The surface this nanobody covers on its target, a transferase from Actinomycetes, has a polar side and a greasy one. A helix ending in acidic residues lies near the N-terminus, and beside it run short strands and loops rich in valine and isoleucine.

Target sequence: MSTRLVIVGAGGFGREVHTWVDSSPAYREQEDIGSIVFLNDYEPEVPVRAPIIATFDGYEPGQGDLVLCAIGDPAARRVVVERLAARGARFATFVHDRTIIGANVTVGPGSILCPGSIFSSDIRLGSHVHVNLNCVVGHDVTIGDFATISPACNLLGAATVENSAFLGTAVTILPGKQVGAGAVVGAGSLVLKNVATGSTVFGNPARPIGERR

Starting nanobody: EVQLVESGGGLVQPGGSLRLSCAASGFTISSEYMSWVRQAPGKGLEWIGRIRYNGLLEYNPSLESLVTISRDNSKNTLYLQMNSLRAEDTATYYCARNLPSYGDVDRSYGKAVWGQGTTVTVSS

All structures and outcomes here are computed, and none has been tested experimentally. Numbering runs sequentially along each chain rather than by an antibody scheme.

At the start, the binder's CDR2 pairs its Leu57 backbone with target Val105 and Val107, while binder Leu56 rests among those valines, Val95 and Ile101. Binder Arg50, Glu64, Asp104 and Lys111 form salt bridges with target Glu31, Arg124, Arg90 and Asp32, respectively. Each design is built on, and compared with, the best so far, which I call the reference.

Should R107Y be made, recognition of the target is predicted to continue essentially unaltered. The CDR3 arginine hydrogen-bonds to target Thr3 and the Met1 backbone, but sits near the positive target Arg90. Tyrosine instead leans on target Met1 and Gln63, hydrogen-bonding to the latter. The trade looks even, and the reference stays.

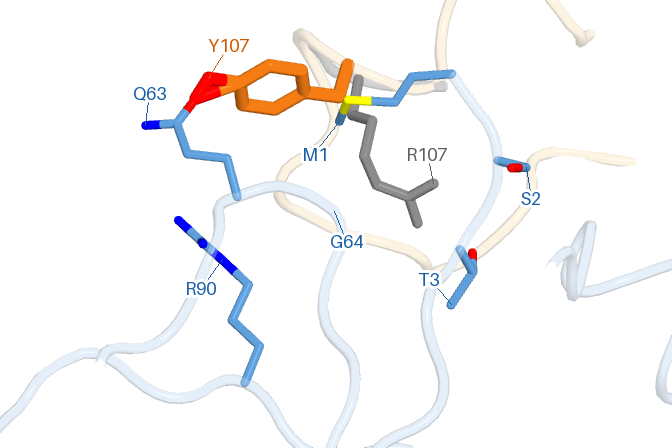
R107Y near target Met1, Thr3, Gln63 and Arg90, with the old side chain gray, the new one orange and target residues blue. The close-ups each come from a single predicted structure, whose polar contacts are dashed; some don't hold up in repeat predictions, and the text doesn't count them.

Modeling suggests that, upon N54L/E58N/D104E, the binder loses much of its affinity. In the reference, binder Asn54 rests on target Ile101, binder Glu58 grazes target Thr93 and Val107, and binder Asp104 pairs with target Arg90. The variant cannot be placed reliably, so no single mutation can be blamed.

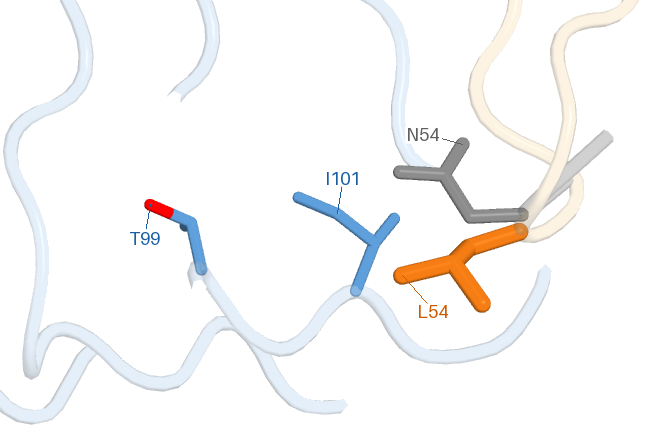
N54L, laid onto the reference pose, beside target Thr99 and Ile101.

When R52Q/P100G is modeled, the complex is strongly destabilized. Binder Arg52 normally hydrogen-bonds to the backbone of target Thr93, whereas binder Pro100 only brushes target Gln30 and Glu31. I suspect the shorter, neutral glutamine cannot replace the arginine, but there is no trustworthy pose to confirm it.

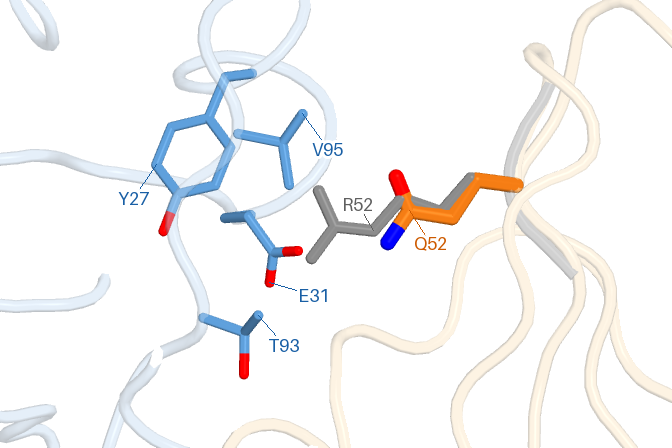
R52Q, laid onto the reference pose, with target Tyr27, Glu31, Thr93 and Val95.

Should L56H/E58F/R107N be made, recognition is expected to deteriorate sharply. The binder gives up Leu56's hydrophobic packing, Glu58's glancing contacts and the Arg107 side chain that reaches the target's N-terminus. Polar histidine among valines is a plausible culprit, though the mutations come together and the binding mode is uncertain.

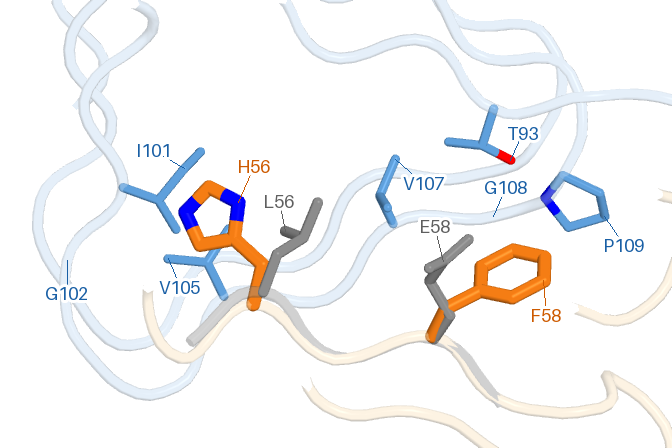
L56H/E58F, laid onto the reference pose, near target Thr93, Ile101, Val105 and Val107.

Modeling suggests that, upon Y33N, the binder gains affinity. The CDR1 tyrosine merely lies against target Gln30; asparagine keeps that contact, adds a hydrogen bond to it from the backbone, and bonds to target Glu31. Its neighbors engage too: binder Glu32 bonds to target Gln30, and binder Tyr53 meets that glutamine and bonds to target Asp97, although binder Asn54 leaves target Ile101. A small polar residue apparently lets the loops settle against the helix. This becomes the reference.

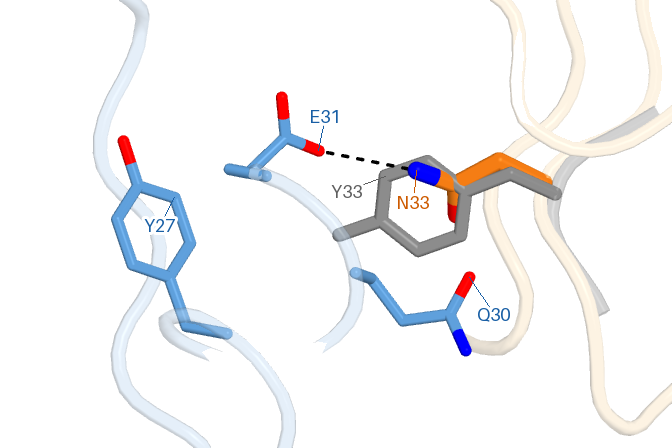
Y33N beside target Tyr27, Gln30 and Glu31.

When Y102W is modeled, the complex is essentially unaffected. Binder Tyr102, in CDR3, lies on target Pro109, and tryptophan covers target Gly108 as well. The larger ring brings no evident benefit, so tyrosine stays.

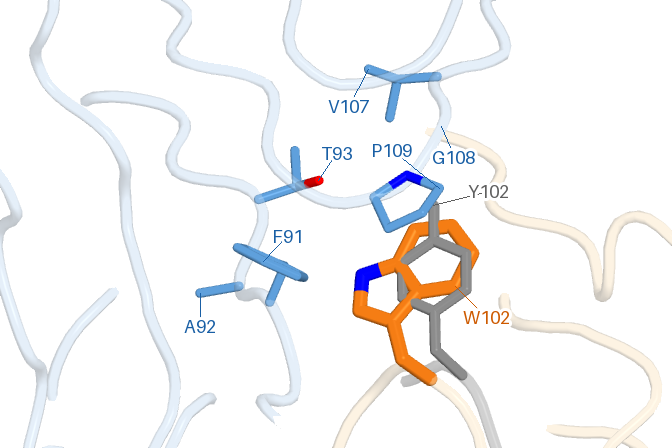
Y102W near target Val107, Gly108 and Pro109.

Should R52K/L57T/D104N be made, recognition is predicted to deteriorate. Binder Lys52 preserves the salt bridge that arginine now makes with target Glu31, but loses target Thr93 and Val95. Binder Thr57 keeps the strand pairing and adds a bond to the target Val105 backbone, yet lacks leucine's packing against target Asn104 and Thr106. Neutralizing binder Asp104 removes its salt bridge with target Arg90. Any of these losses could contribute.

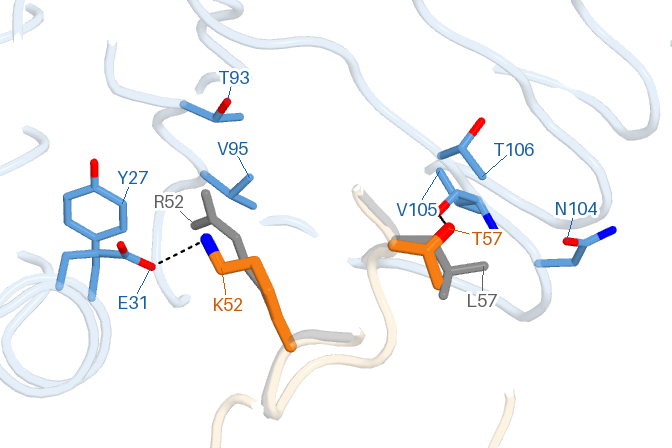
R52K/L57T with target Glu31, Thr93, Val95 and Asn104 through Thr106.

Modeling suggests that, upon Y102G, the binder retains its affinity. Glycine abandons the contact with target Pro109 and makes no lasting replacement, so the ring seems dispensable in this background. The reference is unchanged.

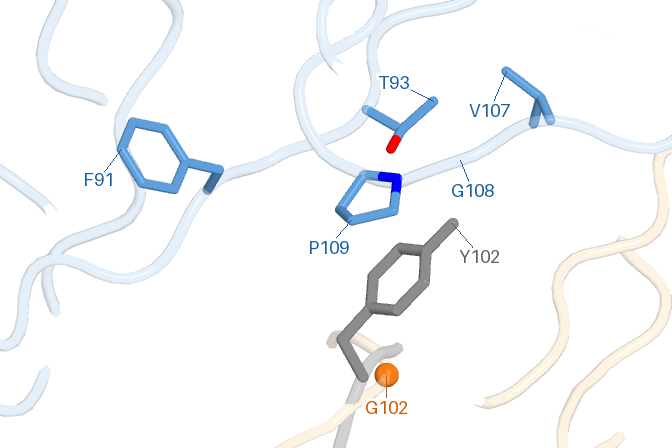
Y102G near target Val107, Gly108 and Pro109.

When R52Q/L56W/E58A is modeled, the complex is severely destabilized. In the reference, binder Arg52 engages target Glu31, Thr93 and Val95, binder Leu56 reaches across the hydrophobic patch to target Leu113, and binder Glu58 rests on target Val107. No dependable pose emerges, so lost charge and an oversized tryptophan remain conjectures.

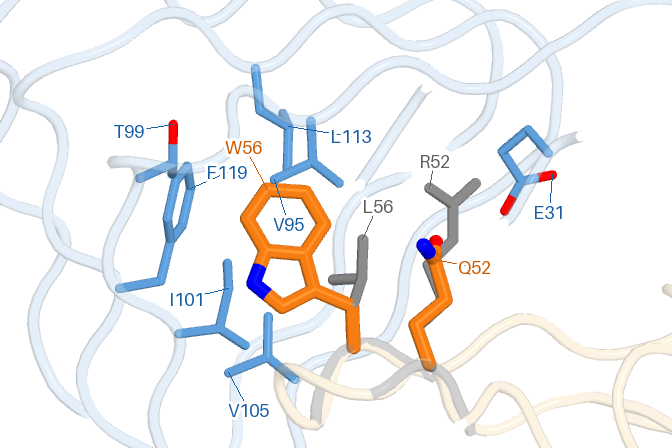
R52Q/L56W, laid onto the reference pose, with target Glu31, Val95, Ile101, Val105 and Leu113.

Should N33L/Y53M/G55W be made, recognition is expected to deteriorate. Leucine cannot reproduce binder Asn33's polar grip on target Gln30 and Glu31. Methionine still touches target Gln30 but loses tyrosine's contacts with target Ala26 and Asp97, while tryptophan, like the glycine before it, only skims the surface. Binder Arg52 also shifts from target Thr93 and Val95 to Gln30. New packing elsewhere apparently cannot repay the lost hydrogen bonds.

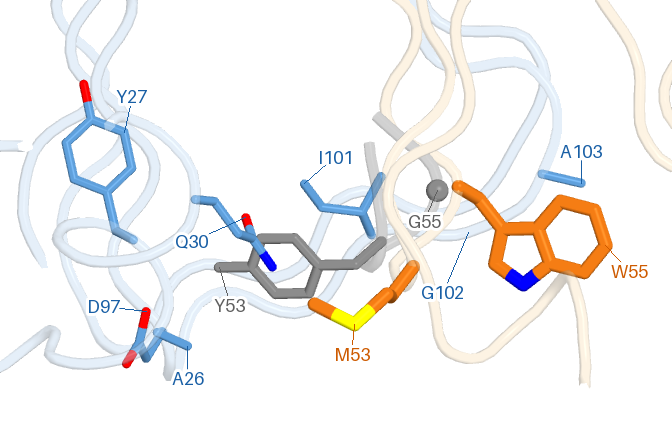
Y53M/G55W near target Ala26, Gln30, Asp97, Gly102 and Ala103.

Modeling suggests that, upon E32Y/P100G/S108T, the binder gains affinity. The mutated residues' own contacts do not explain this: binder Tyr32 loses glutamate's hydrogen bond to target Gln30, and the CDR3 positions make no persistent contact before or after. However, binder Arg107 and Lys111 gain bonds to the target Met1 backbone, and the arginine also to target Thr3, so CDR3 may be seated differently. All three mutations enter the reference.

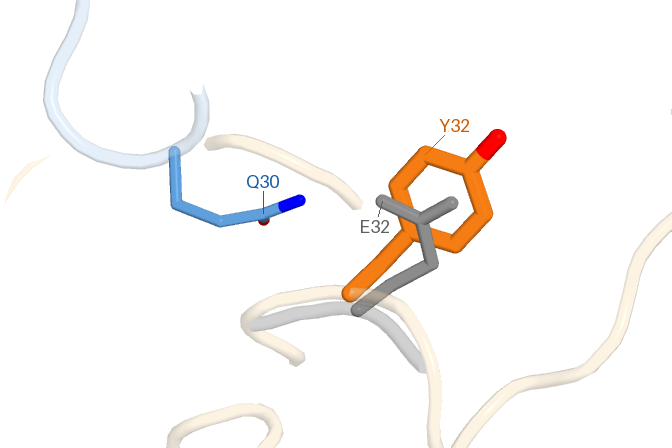
E32Y beside target Gln30.

When S31K/Y109R is modeled, the complex is stabilized. Binder position 31 bonds to target Gln30 through its backbone with either side chain, and binder position 109 has no sustained contact in either form. Added positive charge might suit the acidic surface, but the contacts offer no explanation. Both mutations are carried forward.

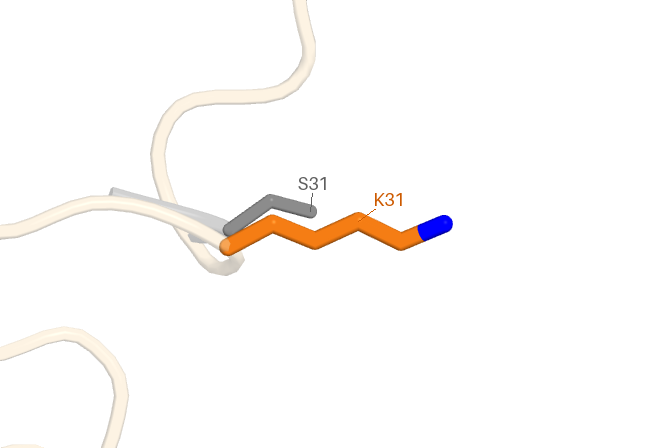
S31K, with no target residue close enough to be drawn.

Should Y102N be made, recognition is predicted to deteriorate. Binder Tyr102 now bonds to the target Val107 backbone and covers target Gly108 and Pro109; asparagine hardly reaches the surface. Binder Asp104 also loses target Leu66 and Arg90. Since glycine is tolerated in the earlier background, the cost may reflect this wider disturbance of CDR3, or a greater role for tyrosine in the present loop.

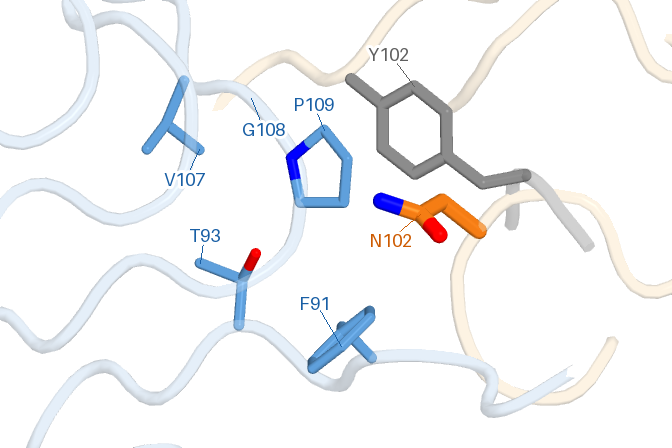
Y102N near target Phe91, Val107, Gly108 and Pro109.

Modeling suggests that, upon L56Y, the binder loses a great deal of affinity. Tyrosine keeps target Val95 and Val107 but exchanges target Ile101 and Val105 for Thr93. Binder Arg52 loses its bond to that threonine, and binder Leu57 and Tyr59 come off target Thr106. The longer, hydroxyl-tipped ring probably fits the patch poorly and displaces CDR2.

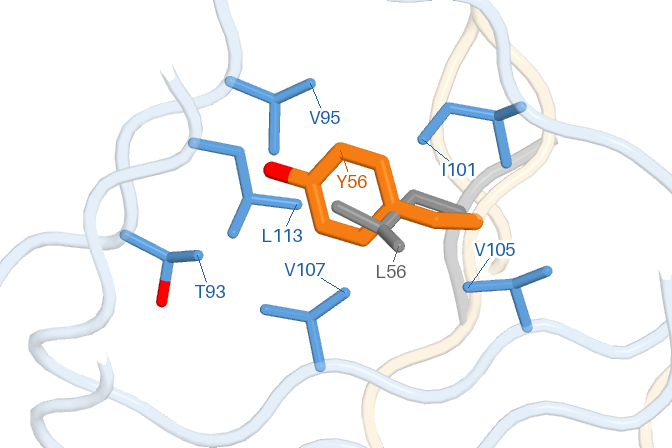
L56Y among target Thr93, Val95, Ile101, Val105 and Val107.

When Y32E is modeled, the complex is about as stable as before. This reversion restores the hydrogen bond to target Gln30, and binder Arg52 gains packing against target Thr93 and Val95. Tyrosine stays, but the earlier gain from E32Y/P100G/S108T probably owes more to one or both CDR3 mutations.

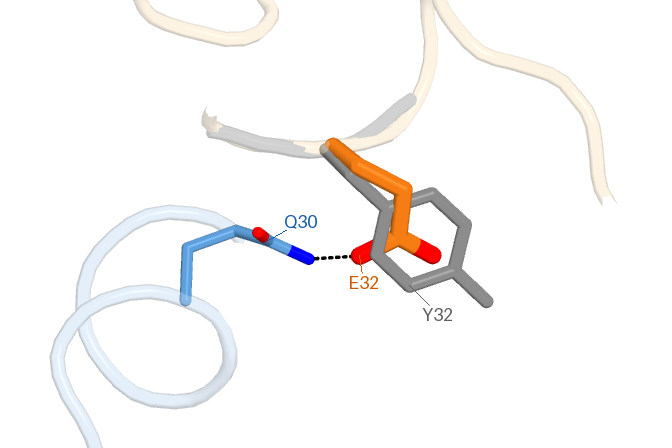
Y32E beside target Gln30.

The best design overall carries S31K/E32Y/Y33N/P100G/S108T/Y109R. It is predicted to bind far better than the start, with a confidently modeled interface.

Its sequence: EVQLVESGGGLVQPGGSLRLSCAASGFTISKYNMSWVRQAPGKGLEWIGRIRYNGLLEYNPSLESLVTISRDNSKNTLYLQMNSLRAEDTATYYCARNLGSYGDVDRTRGKAVWGQGTTVTVSS

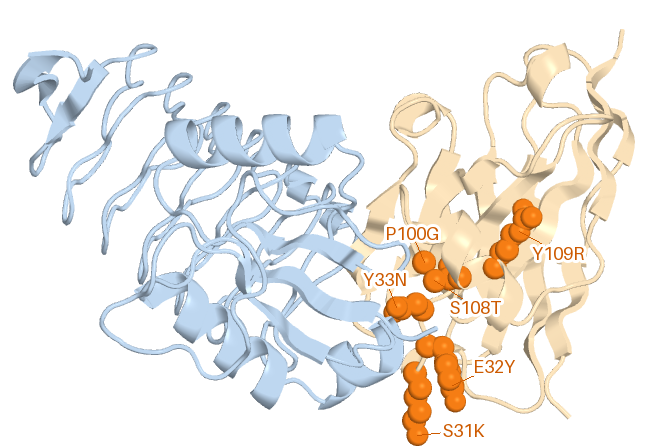
The whole final complex, with the target pale blue, the binder pale orange and side chains that differ from the start as orange spheres.

The predictions favor a binder anchored through CDR2: a compact aliphatic Leu56 on the hydrophobic patch, the Leu57 backbone paired with the target strand, and a long, positive Arg52 spanning target Glu31 and Thr93. Around the helix they favor hydrogen bonding, from a small Asn33 and an aromatic Tyr53 on the binder. Binder Arg50, Glu64, Asp104 and Lys111 supply complementary charges, while binder positions 32 and 107 allow some latitude, and position 102 accepts tryptophan or glycine in the background tried. The predictions argue most directly against tyrosine at binder position 56 and asparagine at 102. Less directly, because those mutations come in groups, they discourage other rings at 56, replacing Arg52 or Asp104, and making positions 33 and 53 purely hydrophobic.